The target is a DUF4136 domain-containing protein from a Rhodocyclaceae bacterium, possibly just one domain of it. The binder is a 77-residue minibinder.

Target sequence: MTTDCGASPWTLLRSLARALPAIWLLAACVASPPQRFDSPYEAVRSAVAGQLGMPVSLRVEQARRDGSWAYLSGRPLTADGASIDYSATPFAEDMAEGFLDDNFIALLHFDASRGWSIIELALGATDAPFVDWPARHGVPRELIMPENE

Starting binder: QYDFNNDDNVLFPMYIKNGKKLFAIVEEDGKYLLYGILKKEDDSFVAPDYIEYETLDEVMSLTEEELKEIYKEFFGQ

In silico complex, binder last:
């Protein structure tokens, strides 16, 4: 009946009891279908918001496509366009230890039945996590690391 | 005409296939200009036309088929 795992009037965050405390019922949460994104920007924004625990916008500094592949990088911002206070996010310890840069880097793939999916997302990386993505995913190096021309 | 190799406001985002640069996006005055480009042997570019979009999201959401049709229209094919 309810589709809500642990956030309903069943209140225990107790997984299975309803009104009869002596009876254990397995409450199956109906899995929502994966959210379809028709936009690489929206797919990344949604994923970054989930990791930071807050609404965001993105300042995109690099954007590339090759066929059904997309690459985006830049920095996350608050929904109003201000800098993120990482001390108010799950990344607070990384920030305090100096292991956080204010950036995101993402690789996405489009499938007509699923829309844009995140294949790789590096949020706050202080190194170059994308170096092996061409080999790992069989994408052209130019999508990820274009050479200077 | 923009220097598609070096201008900071040029995003090089749109290859259709095999790393070939067929499009460039230029951010200008809060808008996004999708240029069709053709790189010549001397590394200069031909960019005969563009379409203006309000958001980067609109450009990045174009399908491969739409991009192919846009390219054809830009280069008269």

The target's site includes a strand from Val60 to Asp66, the nearby stretch from Phe37 to Tyr41, Trp116, and the tail around Pro146 and Glu149. All structures and outcomes here are computed predictions, not laboratory measurements. Each step makes several swaps in the parent sequence, the best design so far.

The starting binder has no reliable placement on the target, so its contacts are unknown. What does Tyr15Phe/Ile16Thr/Lys21Arg/Asp57Lys do, changing its first two strands and second helix?

Prediction: The variant scores below the start and is dropped. Neither docks convincingly, so no contact explains the difference.

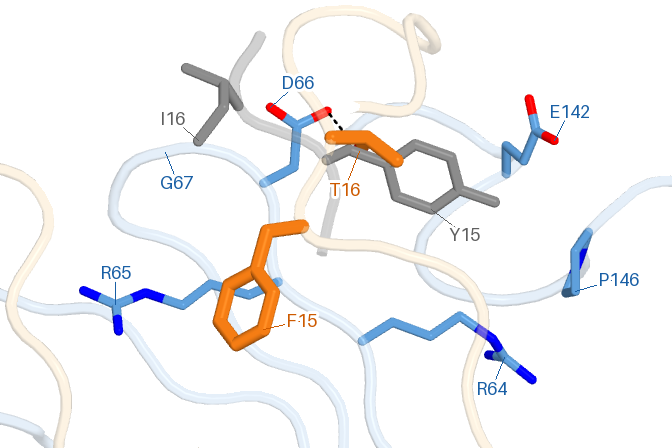
Ile16Thr and Tyr15Phe with target Arg64 to Gly67, showing old side chains in gray, new ones in orange and target residues in blue. Dashes in these pictures mark polar contacts in a single prediction; the text counts only contacts that most of the models share.

Again without known contacts, what follows from Asp7Leu/Pro13Arg/Ala47Ser, two swaps in the first helix and one in a loop?

Prediction: This set is expected to enhance affinity and becomes the parent sequence. Arg13 forms a backbone hydrogen bond with target Ala63 and a salt bridge with target Glu149, while Leu7 and Ser47 make no lasting contact. Proline lacks an amide hydrogen, so replacing it plausibly lets the backbone pair with the target's strand.

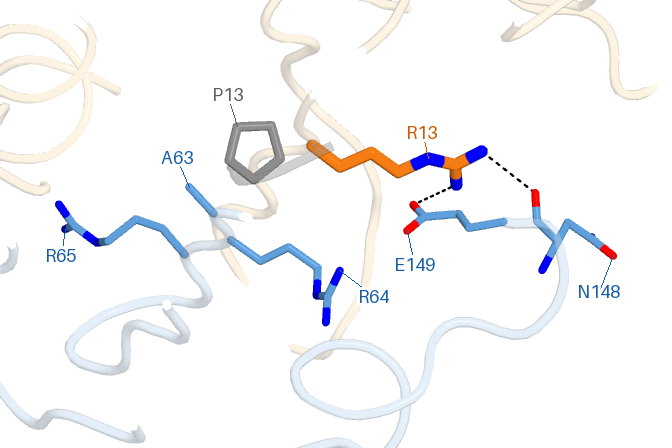
Pro13Arg with target Ala63, Arg64 and Glu149.

Binder Leu11 grazes target Glu61 and Gln62. Binder Asp57 hydrogen-bonds to target Ser39 and rests on Tyr41, near the like charge of Glu42, and binder Glu64 lies against target Gly67. How does Leu11Ile/Asp57Leu/Glu64Gln fare?

Prediction: It scores far below the parent sequence, with no dependable pose. Leucine cannot hydrogen-bond to Ser39 as aspartate does, though any of the swaps could be responsible.

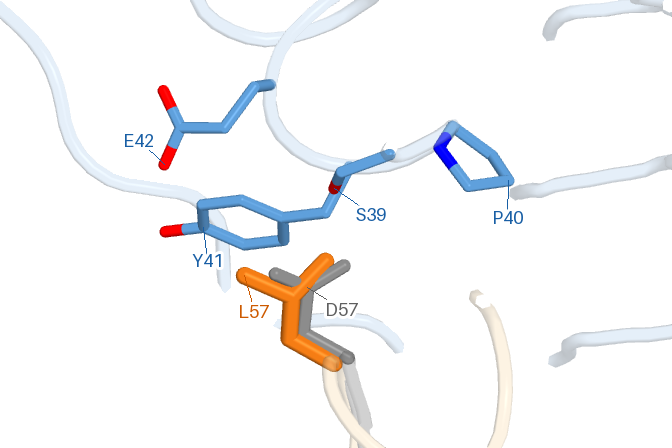
Asp57Leu, overlaid on the parent's pose, with target Ser39 to Glu42.

Binder Phe12 lies along target Val60 to Ala63, and Asn18 has a backbone hydrogen bond with target Asp66. Binder Asp57 still meets Ser39 and Tyr41, while Ser61 bonds to the backbone of target Asp38. What about Phe12Lys/Asn18Leu/Asp57Trp/Ser61Asn?

Prediction: Affinity is expected to rise greatly, and these swaps carry forward. The binder shifts. Lys12 makes a backbone hydrogen bond with target Arg64, packs against Pro146 and takes over the Glu149 salt bridge from Arg13. Binder Arg13 now bonds to the target's Glu61 backbone, and binder Tyr15 pairs with Ala63. Leu18 only brushes Gly67, Trp57 rests on Tyr41, and Asn61 keeps the Asp38 bond while touching Ser39. Better strand alignment may underlie the gain, but no swap is tested alone.

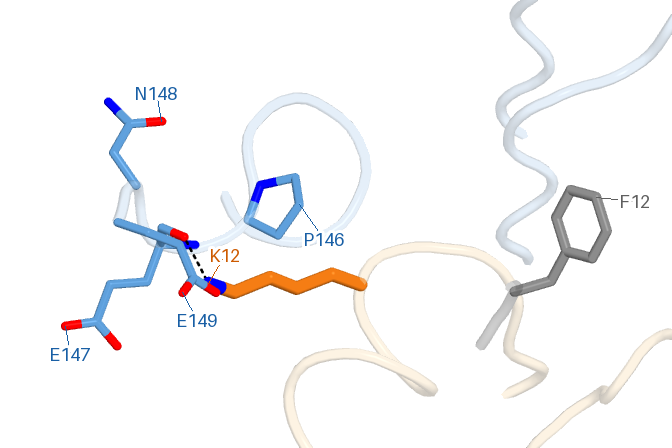
Phe12Lys, with the old binder overlaid on the new pose, beside target Pro146 to Glu149.

Binder Lys17 pairs its backbone with target Arg65 and Gly67 and lies against Asp66. Binder Leu56 covers target Val60 and Ala63, whereas binder Glu65 and Lys72 have no regular contact. What comes of Lys17Glu/Leu56Lys/Glu65Asp/Lys72Glu?

Prediction: The variant falls far below the parent sequence and loses its defined placement. Glu17 would bring negative charge beside Asp66, and Lys56 would put a charge on a nonpolar patch. Either could be costly.

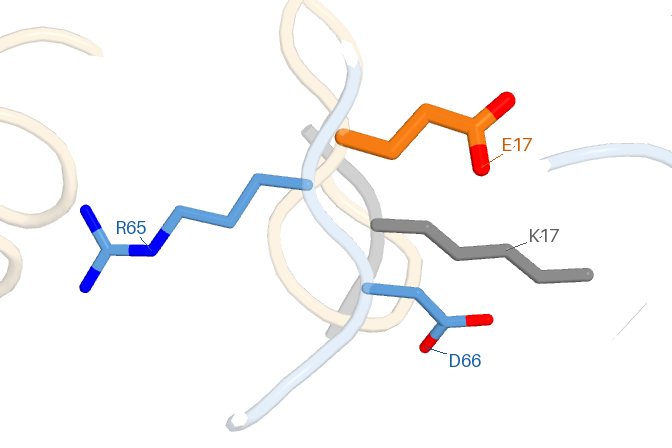
Lys17Glu with target Arg65 and Asp66.

Binder Lys12 reaches target Arg64, Pro146 and Glu149, and Lys17 lies by Asp66. Binder Leu62 has a backbone hydrogen bond with target Arg65, which binder Leu67 just brushes. Where does Lys12Arg/Lys17Leu/Leu62Ile/Leu67Ile land?

Prediction: A large drop in affinity is expected, and no reliable pose emerges. Three swaps are chemically conservative, so suspicion falls on removing the positive charge beside Asp66, though small changes in shape can matter too.

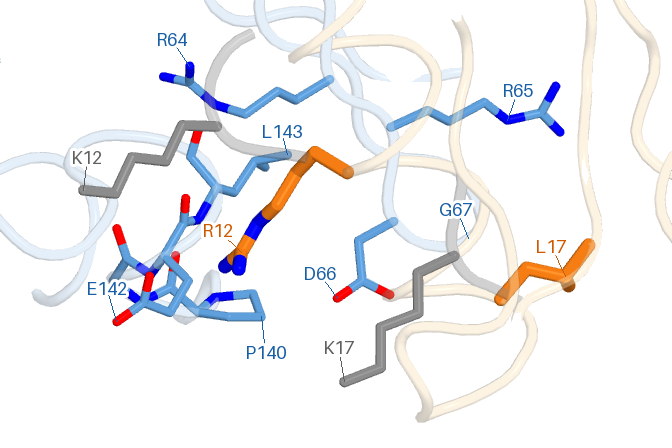
Lys12Arg and Lys17Leu, overlaid on the parent's pose, with target Arg64 to Gly67 and Pro140 to Leu143.

Binder Ile16 packs against target Arg65, Leu56 against Val60 and Ala63, and Asn61 meets Asp38 and Ser39. What is the effect of Ile16Lys/Leu56Met/Asn61Ile?

Prediction: It scores well below the parent sequence, again without convincing docking. Lys16 may be repelled by Arg65, and the Ile61 side chain offers the target's loop no hydrogen bond.

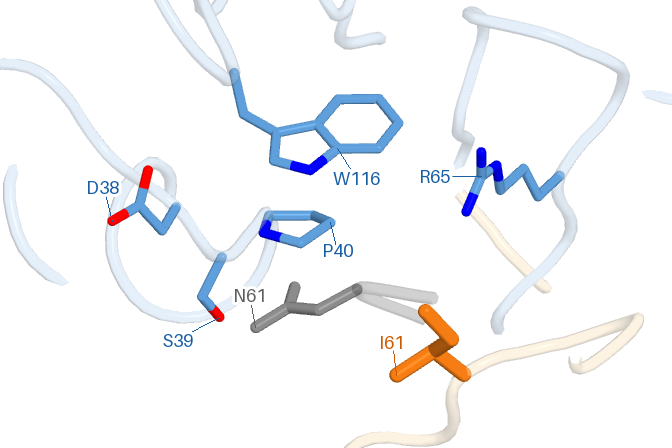
Asn61Ile, overlaid on the parent's pose, with target Asp38 to Pro40, Arg65 and Trp116.

Binder Leu18 skims target Gly67, Asn61 bonds to the Asp38 backbone, and Leu62 bonds through its backbone to Arg65. How does the aromatic set Leu18Tyr/Asn61Tyr/Leu62Trp compare?

Prediction: Modelled affinity is sharply reduced. Tyr18 finds no stable partner, Tyr61 touches Asp38 and Ser39 without the hydrogen bond, and Trp62 keeps its backbone bond. Binder Met60 loses contact with target Ala63, suggesting that the rings disturb the seating of the second helix.

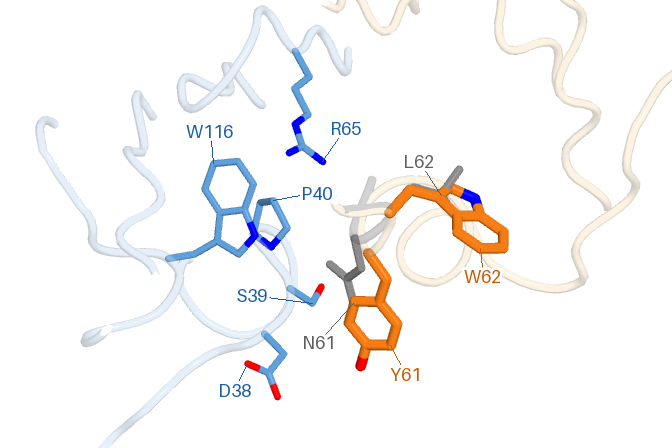
Asn61Tyr and Leu62Trp with target Asp38 to Pro40, Arg65 and Trp116.

With binder Leu18 at the edge of target Gly67 and Trp57 resting on Tyr41, what does Leu18Val/Trp57Asp bring?

Prediction: It scores above the parent sequence and replaces it. Val18 has no persistent contact, but Asp57 restores the Ser39 hydrogen bond and still touches Tyr41. Binder Asn61 moves its backbone partner from target Asp38 to Phe37, and binder Glu64 settles against Gly67. The restored bond is a plausible cause, and the earlier gain may have come despite Trp57.

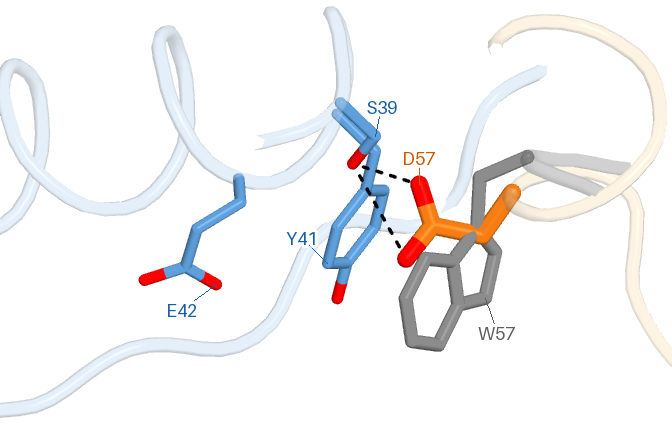
Trp57Asp with target Ser39, Tyr41 and Glu42.

Binder Tyr15 pairs its backbone with target Ala63 and Arg65 and packs against Arg64. Binder Asn61 hydrogen-bonds to target Trp116 and the Phe37 backbone, touching Ser39 and Pro40. What happens with Tyr15Leu/Asn61Arg?

Prediction: The variant scores about level, so the parent sequence stays. Leu15 keeps the tyrosine's contacts, suggesting that the ring is dispensable. Arg61 retains only Ser39, binder Leu56 leaves Ala63, and Asp57 sits near target Glu42. The contacts do not explain why these losses cost so little.

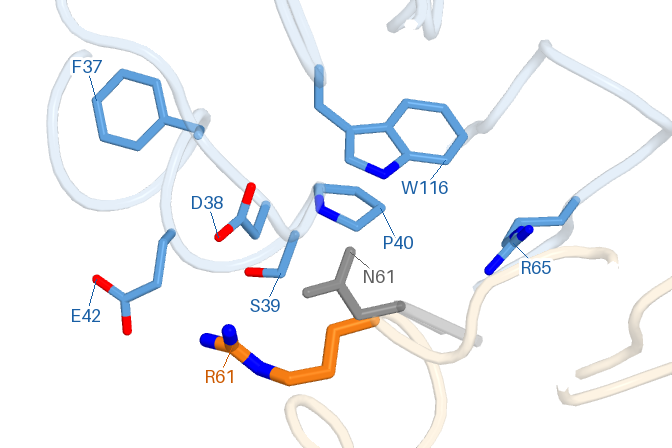
Asn61Arg with target Phe37 to Pro40 and Trp116.

Binder Lys12 forms a salt bridge with target Glu149, and Arg13 bonds to the Glu61 and Ala63 backbones. Binder Asp57 bonds to Ser39, and Asn61 to Phe37 and Trp116. What of Lys12Met/Arg13Glu/Asp57Glu/Asn61Ser?

Prediction: These swaps are expected to reduce affinity. Met12 keeps the backbone bond with target Arg64 but loses the salt bridge, and Glu13 holds only Ala63. Glu57 gives up Ser39 and presses against the like-charged Glu42, while Ser61 merely touches Ser39. Surviving backbone bonds may hold the pose as side-chain interactions fall away.

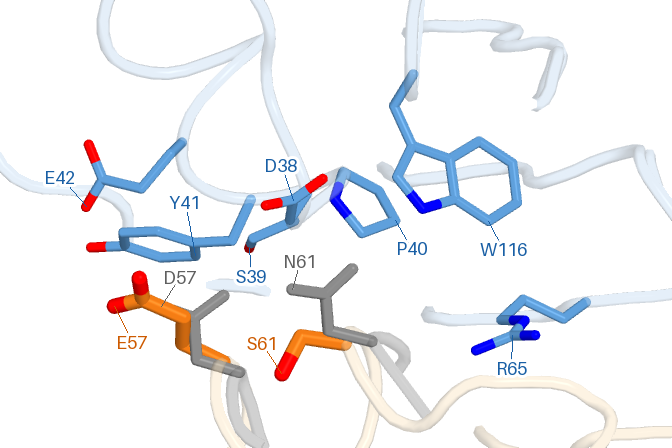
Asn61Ser and Asp57Glu with target Asp38 to Glu42 and Trp116.

Binder Lys12, Asp57 and Asn61 have those same partners, and Leu67 lightly touches target Arg65. How does Lys12Leu/Asp57Tyr/Asn61Tyr/Leu67Ala turn out?

Prediction: It scores far below the parent sequence and cannot be placed reliably. Losing the salt bridge while crowding two rings against the target's Phe37 to Tyr41 stretch is a likely explanation.

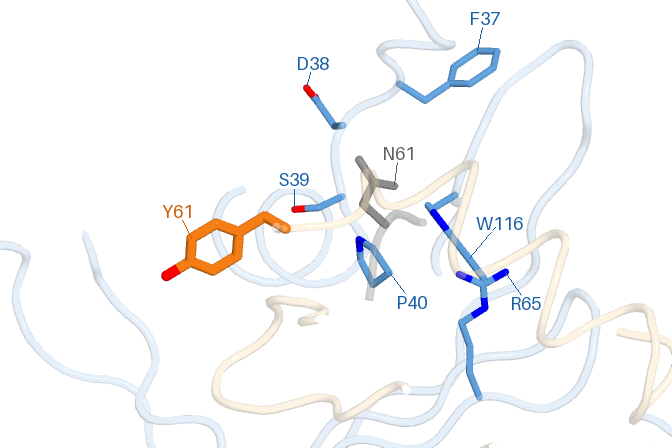
Asn61Tyr, overlaid on the parent's pose, with target Phe37 to Pro40 and Trp116.

Binder Met14 packs against target Ala63, Tyr15 and Lys17 pair with the target's strand, and Asn61 bonds to Phe37 and Trp116. What does Met14Lys/Tyr15Ile/Lys17Glu/Asn61Ser do?

Prediction: Expected affinity drops steeply, leaving no trustworthy pose. Ser61 has appeared in docked designs, which points toward the strand swaps, perhaps Lys14 against nonpolar Ala63 or Glu17 beside Asp66.

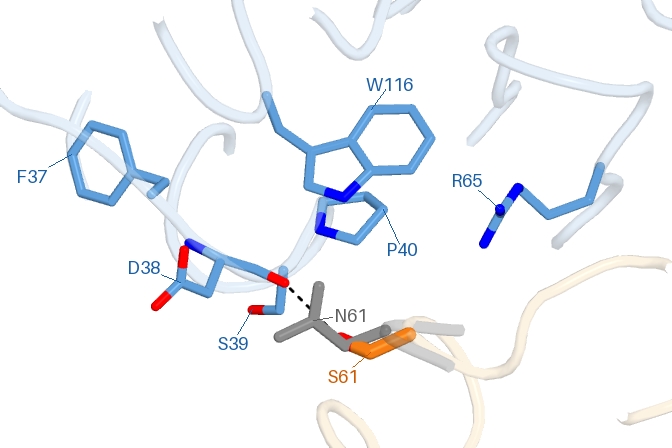
Asn61Ser with target Phe37 to Pro40 and Trp116.

Binder Arg13 bonds to the backbones of target Glu61 and Ala63, and Leu56 covers Val60 and Ala63. What results from Arg13Thr/Leu56Ala?

Prediction: The pair scores far below the parent sequence. Thr13 keeps only the Ala63 bond, and Ala56 scarcely reaches Val60. Binder Asn61 loses its hydrogen bonds, and binder Glu64 leaves Gly67. Since Glu13 also lost the Glu61 bond in a milder decline, reduced packing at position 56 may be the larger problem.

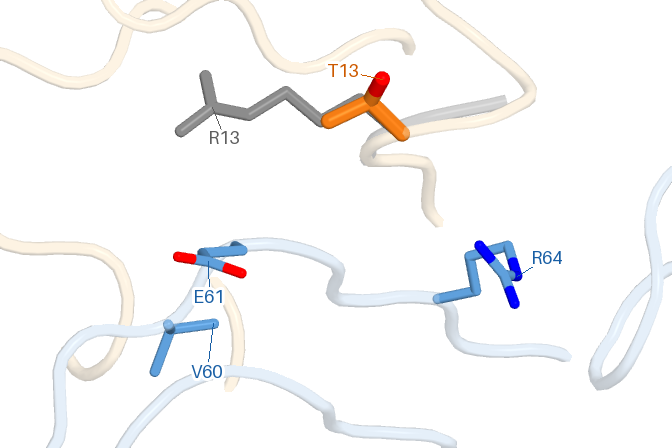
Arg13Thr with target Val60, Glu61 and Arg64.

Binder Tyr15 packs against target Arg64, Ile16 against Arg65, and Leu56 against Val60 and Ala63. How does the polar set Tyr15Gln/Ile16Gln/Leu56Ser fare?

Prediction: It is expected to reduce affinity greatly. Both glutamines preserve the old contacts, but Ser56 no longer holds the target. The pose shifts, breaking the bonds from binder Arg13 to target Glu61 and from binder Asn61 to Phe37. This again suggests that Leu56 seats the second helix.

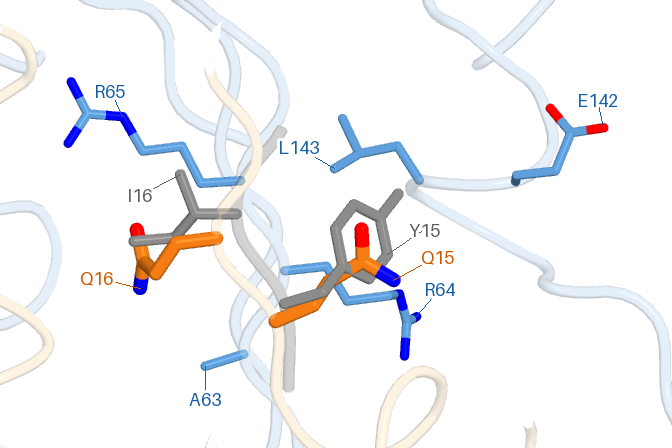
Tyr15Gln and Ile16Gln with target Ala63 to Arg65, Glu142 and Leu143.

Binder Met14 touches target Ala63, Asp57 bonds to Ser39, and Asn61 to Phe37 and Trp116. What follows from Met14Lys/Asp57His/Asn61Tyr?

Prediction: The variant lands far below the parent sequence, with no settled placement. Lys14 and Tyr61 each appeared in earlier large declines, so both are suspects, and His57 is not cleared either.

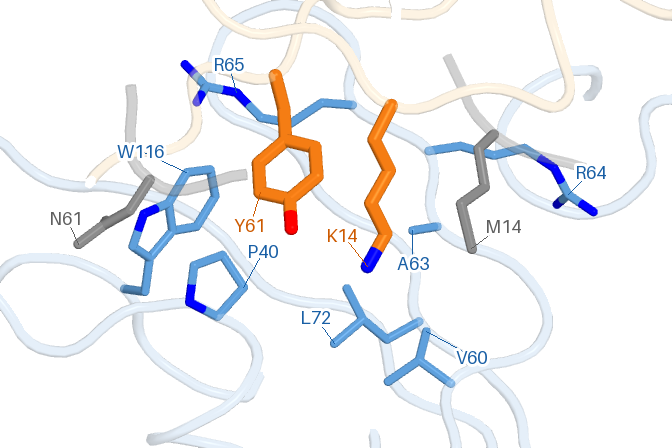
Asn61Tyr and Met14Lys, overlaid on the parent's pose, with target Pro40, Val60, Ala63 to Arg65 and Trp116.

The best design overall comes from the Leu18Val/Trp57Asp step. It differs from the start by Asp7Leu/Phe12Lys/Pro13Arg/Asn18Val/Ala47Ser/Ser61Asn, scores far above it, and has a confidently predicted interface.

Final binder: QYDFNNLDNVLKRMYIKVGKKLFAIVEEDGKYLLYGILKKEDDSFVSPDYIEYETLDEVMNLTEEELKEIYKEFFGQ

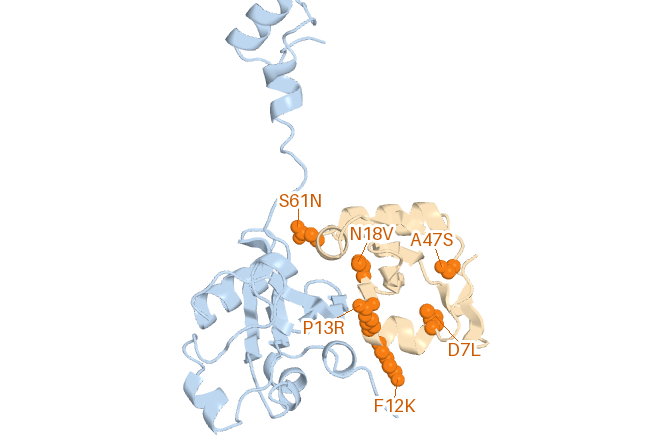
The final complex, with the target pale blue, the binder pale orange and side chains that differ from the start as orange spheres.

The predictions favor a binder whose residues 13 to 17 pair backbone to backbone with target Ala63, Arg65 and Gly67. Along that edge they favor Lys12 reaching target Glu149, Arg13 reaching the Glu61 backbone, nonpolar Met14 on Ala63, an uncharged residue at 16 beside Arg65, and Lys17 beside Asp66. Position 15 appears to accept leucine as well as tyrosine.

From the binder's second helix, they favor Leu56 over target Val60 and Ala63, a short hydrogen-bonding Asp57 at Ser39, and Met60 packed between Pro40 and the strand. Asn61 suits Phe37 and Trp116, although arginine seems tolerated, and the Leu62 backbone bonds to Arg65.

With the caution that every swap came in company, the predictions argue against proline at binder position 13, lysine at 14 or 16, glutamate at 17, a small or charged residue at 56, and bulky rings at 57 or 61.